Researcher: This site on the protein ElaA mixes hydrophobic patches with charged side chains and exposed loop backbone. How does a minibinder cover the greasy parts while satisfying the polar groups beside them?

The target sequence is: MEWKLKKFKELSVEEMYEILRVRDQVFIVEQECPYQDIDSKDKNAYHLFAHDNDAIIAYLRILEKGVSYDEISIGRVLINKDYRGKGLARELMLKAIEFIENNMNEKEIKISAQAYLLDFYRSLGFNEVSDVYLEDNIPHIDMLYKKNI

The starting 71-residue binder is: MRDRRRGRRQRLRMSEADFEEFMRAYRRMLRRPARDGDDDFGGLSDEQIERHMRWMRRYYREHGGYEDFDQ

The two are predicted to dock like this:
Amino acid sequence: MEWKLKKFKELSVEEMYEILRVRDQVFIVEQECPYQDIDSKDKNAYHLFAHDNDAIIAYLRILEKGVSYDEISIGRVLINKDYRGKGLARELMLKAIEFIENNMNEKEIKISAQAYLLDFYRSLGFNEVSDVYLEDNIPHIDMLYKKNI
Amino acid sequence: MRDRRRGRRQRLRMSEADFEEFMRAYRRMLRRPARDGDDDFGGLSDEQIERHMRWMRRYYREHGGYEDFDQ
């Protein structure tokens, strides 16, 4: 298993294809939720992923300030269904936080989290900053990570 | 584009009857047999679902319904 972090233009055609395939599998096929997953935000994002041979195991994207929120944001967080239950989502998020703090020199991260994952994101240092709201009939809450000393 | 129709926010401003109907459908969605358990975002155990349902009900009692706008 190998971890990579690349800007859009640094991705090979094969990497981009596999990223989009696994996003389609998880967010549209598994969740039975038709929506426009491929958006223009991918083109200016950092793509963090783990792979084994050609299979994407874990993935997220990091959006710069001002793209989705005033803060840095993380989205499209997924673990390939065949690799779940092994703590990889925590490792994935910790790697993203480390990159944001150390390489981007940013201290704040904002996400739109499904409410049922509240305890998971709290354990990583995120805290609620909005009311519960429904998005596609799924409860969500905005959460903010803020590095303090 | 940040909040298309898919991303549109809707608060839990509904009657108790509507909230319970929503909760029944939501519980069913969380029980979909995507996979067993533990979390890497594929599914919840029965215990995790019930804990989340209790959290949602508490949240609704404290922040939902119509009380926030009744004078």

Modeller: We can compare each trial with the working design, the best one so far. All structures and outcomes here come from computational prediction, with no laboratory measurement behind them.

Researcher: The first trial pairs R6Q with Y26L. Binder R6 has no stable partner, while Y26, in helix 1, rests against ElaA's P139. What happens?

Modeller: Predicted affinity falls sharply. L26 still meets P139, and Q6 grazes target E135. Leucine may be a poor substitute for the broad tyrosine ring, though the contacts don't explain so large a loss.

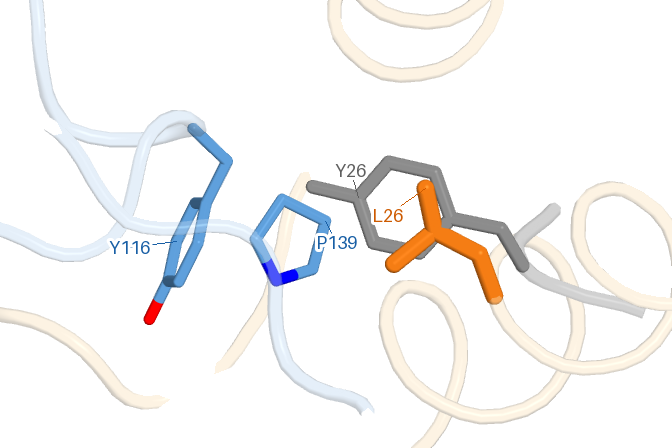
Y26L beside target Y116 and P139, with the old side chain gray, the new one orange and target residues blue. Only one of the repeated predictions is pictured each time, with dashes for its possible hydrogen bonds; the text follows the consensus of the predictions, so the two can differ.

Researcher: What about R35W with Y59L? R35 contacts ElaA's R84 and hydrogen-bonds to its K81 backbone. Y59, in helix 2, lies against target D131 and V132, hydrogen-bonding to both.

Modeller: The design ranks worse. In a shifted pose, W35 only brushes target E30 and R84, and L59 keeps just the V132 packing. The lost hydrogen bonds are a plausible cause, but either mutation could be responsible.

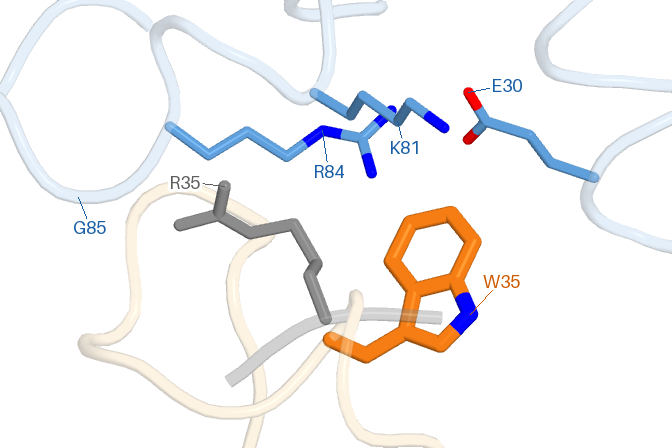
R35W with target E30, K81, R84 and G85.

Researcher: And R2Q with G7K, at two binder loop positions without lasting target contacts?

Modeller: Predicted binding is essentially unchanged. The pose moves, but neither new side chain finds a partner, which probably explains the indifference.

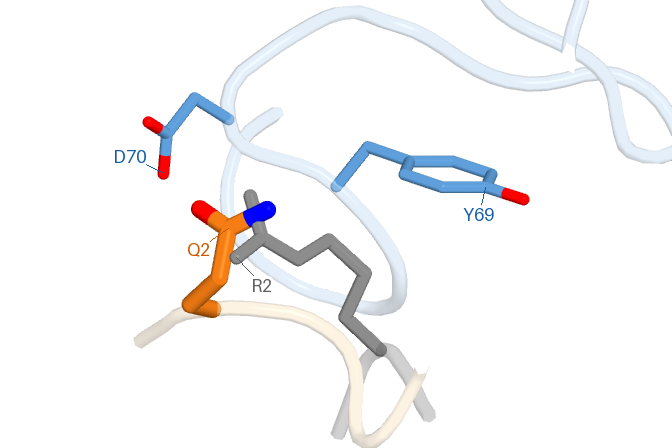
R2Q near target Y69 and D70, with the old binder overlaid on the new pose.

Researcher: Next come L12A and L30I. Loop residue L12 sits against ElaA's V132 and L134, and L30, in helix 1, against its Y116.

Modeller: Predicted affinity is lower. I30 still reaches Y116, but A12 loses contact, the pose shifts, and binder Q10 gives up its backbone hydrogen bond to target L134. Alanine may be too small for that hydrophobic patch, although its effect isn't isolated.

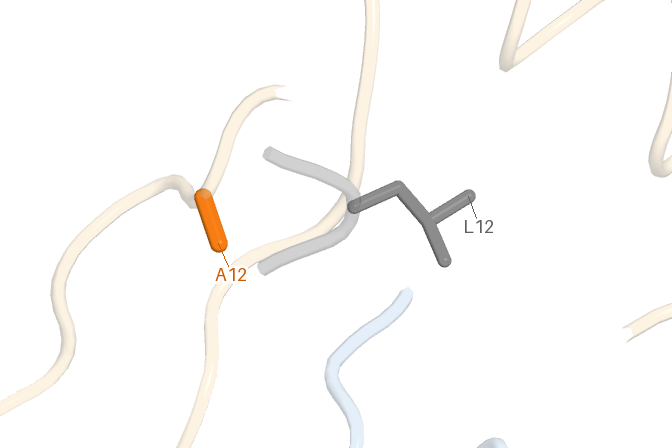
L12A with the old binder overlaid on the new pose and no target residue close enough to draw.

Researcher: How do Q10F and M29D fare? Q10 has that backbone bond, and M29, in helix 1, touches ElaA's I138.

Modeller: Predicted binding is greatly reduced. F10 preserves the bond in an altered pose, while D29 has no steady partner. A carboxylate is probably ill suited to replace methionine beside isoleucine, though F10 may contribute.

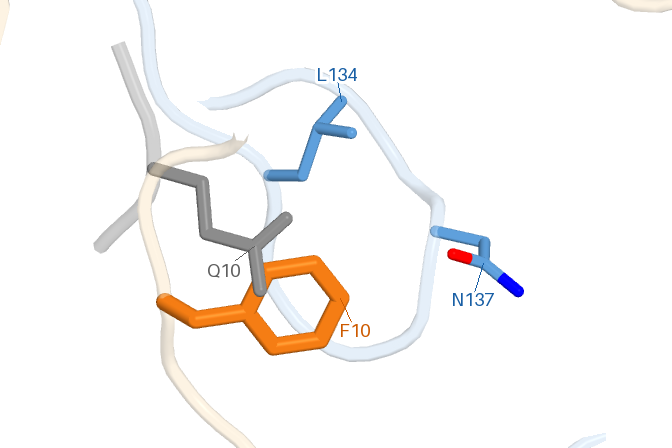
Q10F with target L134 and N137.

Researcher: Now D40L with Y59F. Loop residue D40 contacts ElaA's I79, R84 and A89 and hydrogen-bonds to its L88 and A89 backbone. Y59 has its bonds to target D131 and V132.

Modeller: By the model, this design is less likely to bind. The pose shifts, L40 makes only glancing contacts, and F59 keeps its packing without the hydrogen bonds. Binder R11 also loses its salt bridge to D131. Shedding polar interactions without replacement likely accounts for the drop.

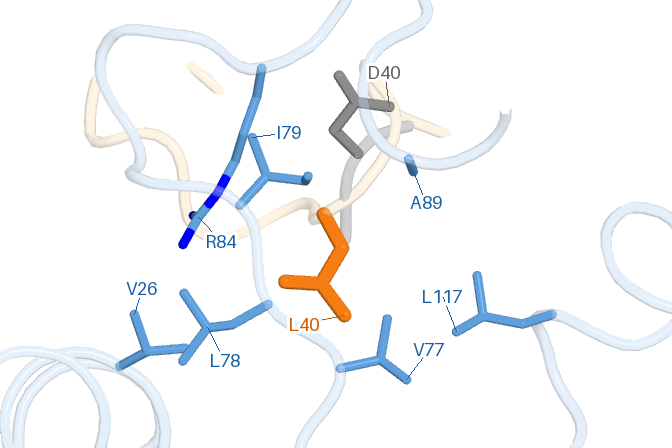
D40L among target V77, I79, R84 and A89.

Researcher: What of R8M and R35K? Loop residue R8 skims ElaA's L134 and E135, and R35 engages its K81 and R84.

Modeller: The ranking is about the same. M8 grazes target L134, and K35 grazes target K81 and D82. R35's hydrogen bond therefore looks dispensable, which casts some suspicion on Y59L earlier. The starting sequence remains the working design.

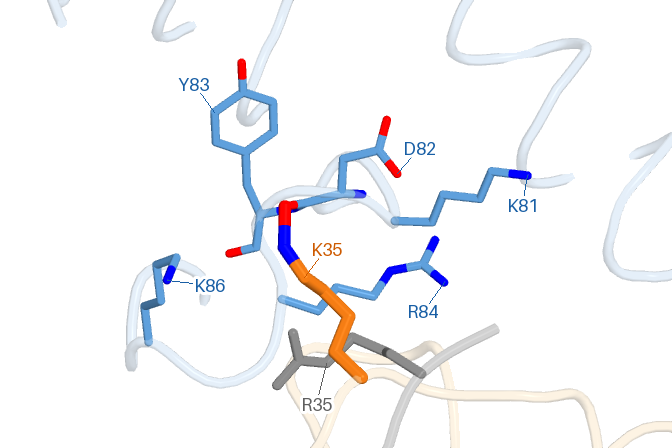
R35K near target K81, D82 and R84, with the old binder overlaid on the new pose.

Researcher: Then D3F in the opening loop and P33L in helix 1, where neither original residue has a steady partner?

Modeller: Predicted affinity rises, and both mutations enter the working design. In the shifted pose, L33 lies against ElaA's E30 and Y116, while F3 remains free. Leucine may help by adding packing and suiting a helix better than proline, but the two mutations aren't separated.

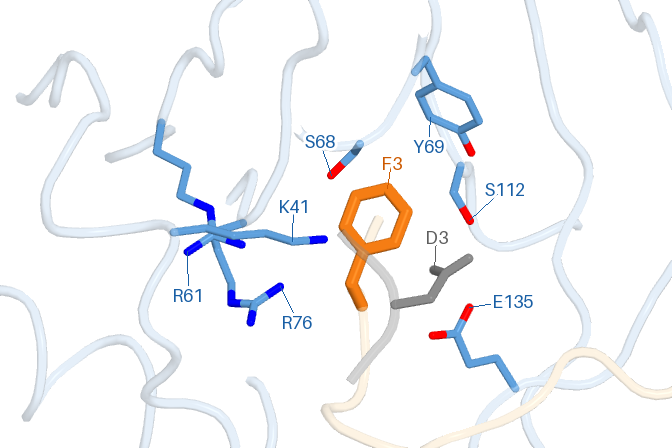
D3F with target R61, Y69, R76 and E135, the old binder overlaid on the new pose.

Researcher: From there, what do F3N and F41L do? F3 is unengaged, and loop residue F41 nestles among ElaA's V77, I79, A89, L117 and F120.

Modeller: Predicted affinity holds about level, so neither is kept. N3 hydrogen-bonds to target S73. L41 occupies the same pocket, adding contact with target L78 and a backbone hydrogen bond to Y116. The pocket apparently accepts either hydrophobic side chain.

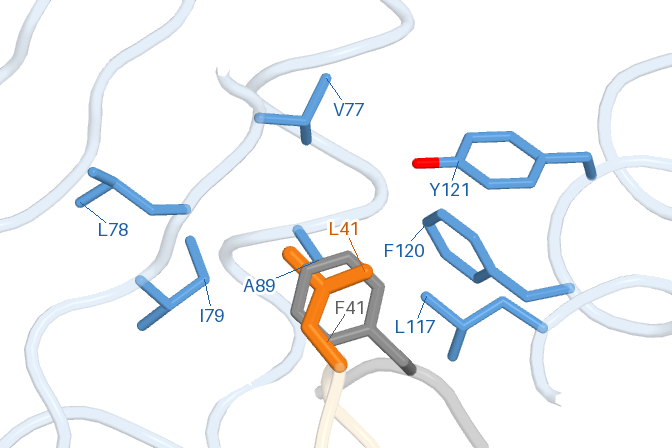
F41L among target V77, I79, A89, L117 and F120.

Researcher: What about Y26I alone, replacing the ring that lies on ElaA's P139?

Modeller: It ranks far worse. No reliable pose emerges, so there are no new contacts to interpret. This loss does belong to position 26, where a shorter, branched side chain presumably cannot reproduce tyrosine's fit.

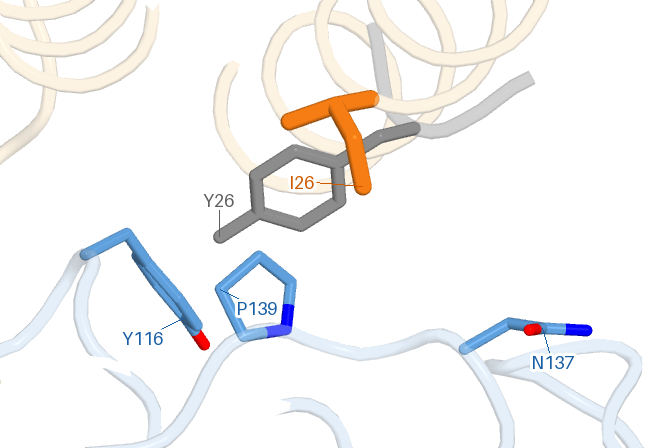
Y26I with target Y116, N137 and P139.

Researcher: And Y26L, at that same P139 contact, combined with R2I at a free loop position?

Modeller: Predicted affinity is much lower. I2 gains contact with ElaA's E135, and L26 still touches P139. Two large losses now share Y26L, suggesting that merely reaching the proline is insufficient.

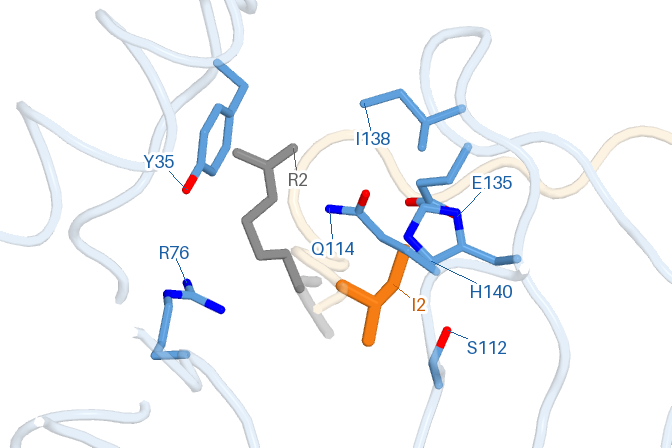
R2I near target R76, Q114, E135 and H140.

Researcher: Y26F changes the P139 contact by removing only the hydroxyl. It comes with R32Q, at a helix 1 arginine that forms a salt bridge with ElaA's E32.

Modeller: Predicted binding is reduced severely, and the binder cannot be placed with confidence. The missing hydroxyl, the missing charge or both could matter, so an aromatic ring alone cannot be assumed to suffice.

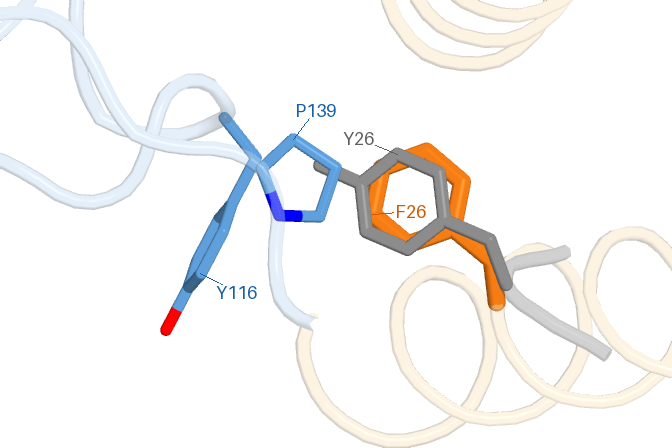
Y26F beside target Y116 and P139.

Researcher: Next are L12E and D40S. In the working design, L12 touches ElaA's L134. D40 contacts its I79 and R84 and hydrogen-bonds to the backbone from G85 through L88.

Modeller: Predicted affinity falls. The pose shifts, E12 disengages, and S40 retains only the I79 contact. Glutamate probably suits the hydrophobic patch poorly, and serine seems to offer nothing in exchange for aspartate's bonds.

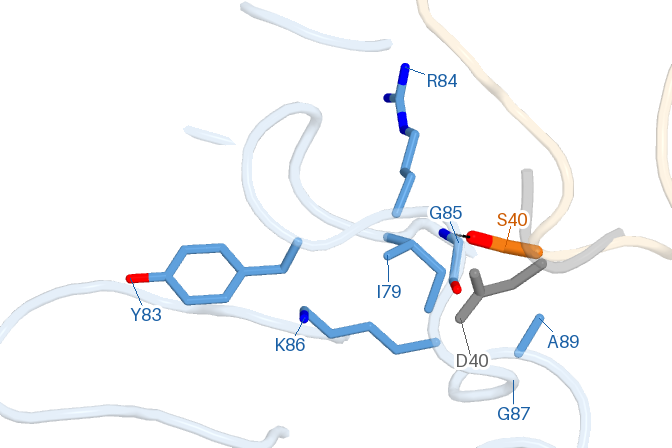
D40S with target I79, R84, G85, K86 and G87.

Researcher: What if D40P replaces that same aspartate, with F41L in the hydrophobic pocket next door?

Modeller: Predicted binding is improved, and both are carried forward. The binder resettles, with P40 against ElaA's V26, F27 and Q31 and making a backbone-to-backbone hydrogen bond with its I79. L41 stays in the pocket. Binder D36 and G37 gain backbone bonds to target K81 and R84, though M29 leaves target I138. Proline may hold the loop in a shape that trades the old bonds for new ones. F41L was in a neutral pair earlier, which points toward proline, but they may cooperate.

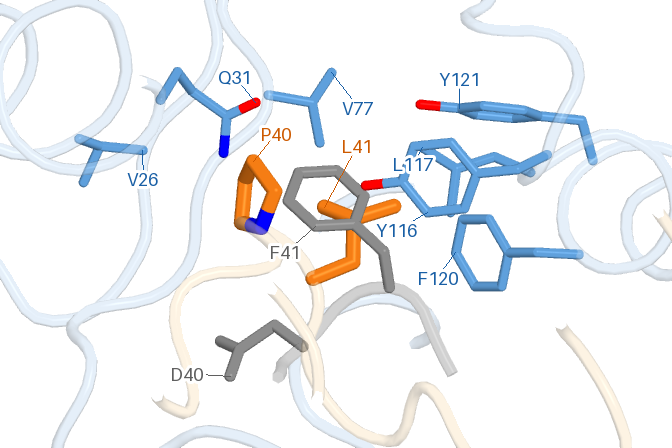
D40P and F41L near target V26, Q31, V77, L117 and F120, with the old binder overlaid on the new pose.

Researcher: And G37N alone, at the loop glycine whose backbone now bonds to ElaA's R84?

Modeller: Predicted affinity is higher, so N37 joins the working design. It keeps that bond, leans on target K81 and R84, and hydrogen-bonds to the K81 backbone. Binder D39 also gains a hydrogen bond to target Y116. The small amide likely helps by extending the loop's polar network.

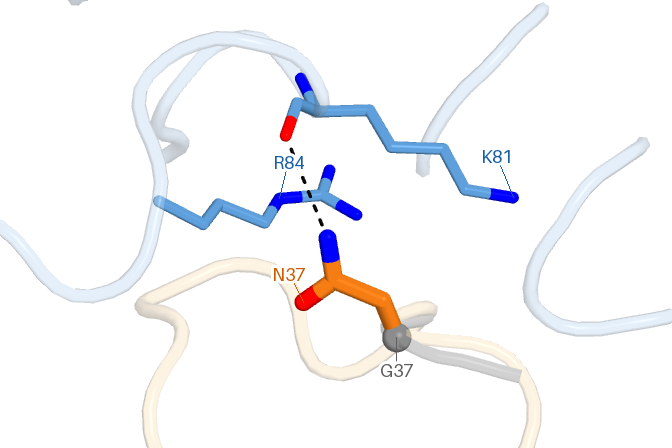
G37N beside target K81 and R84.

Researcher: How about F22L with D70V? F22, in helix 1, covers ElaA's L134 and P139, while D70, in the tail, skims its L134 and E135.

Modeller: That pair ranks worse and is dropped. L22 touches target L134 and N137 but misses P139, and V70 has no stable contact. Binder D36 and N37 also lose their hold on target K81. The phenyl ring may be needed to span the patch, though D70V could share the blame.

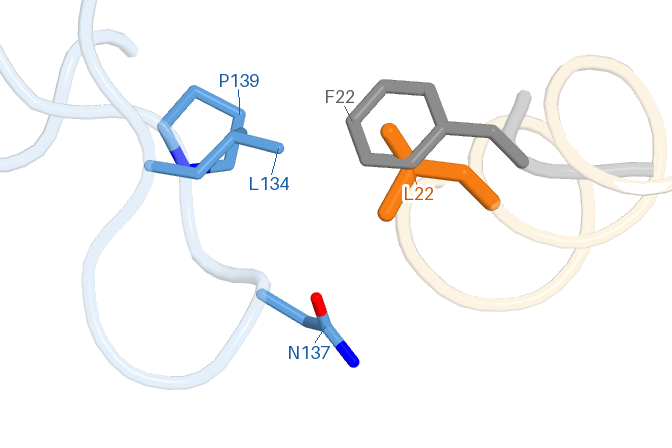
F22L with target L134, N137 and P139.

Researcher: Which design is best overall?

Modeller: The one carrying D3F, P33L, G37N, D40P and L41 from F41L. It ranks far better than the start, and its interface is predicted with confidence.

Its sequence is: MRFRRRGRRQRLRMSEADFEEFMRAYRRMLRRLARDNDDPLGGLSDEQIERHMRWMRRYYREHGGYEDFDQ

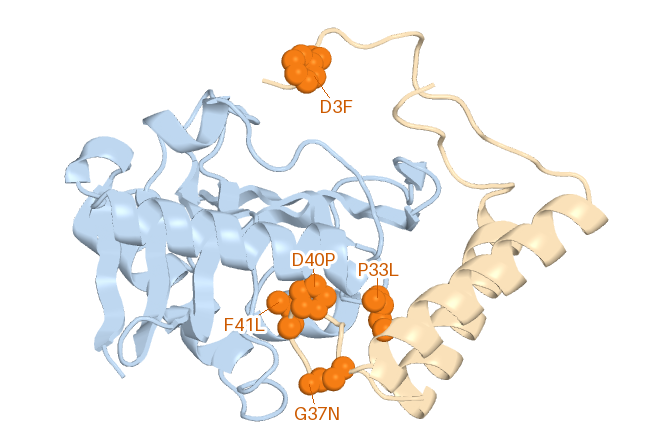
The final complex, with ElaA pale blue, the binder pale orange and side chains that differ from the start as orange spheres.

Researcher: So what does ElaA want from a binder?

Modeller: The predictions favor a closely fitted binder loop: asparagine at 37 for target K81 and R84, proline at 40 against target V26 and F27, and a hydrophobic residue such as leucine at 41 for the pocket at target V77, L117 and F120. They also favor binder F22 and especially Y26 over target P139, and Y59 hydrogen-bonding to target D131 and V132. Arginine at 32, facing target E32, and leucine at 33 look worth keeping, although only positions 26 and 37 are tested singly.

Avoid replacing Y26, or removing D40's hydrogen bonds without new contacts in return. More tentatively, the predictions disfavor shrinking L12 or F22, losing Y59's hydroxyl, and putting acidic side chains at 12 or 29, where the starting binder meets hydrophobic surface.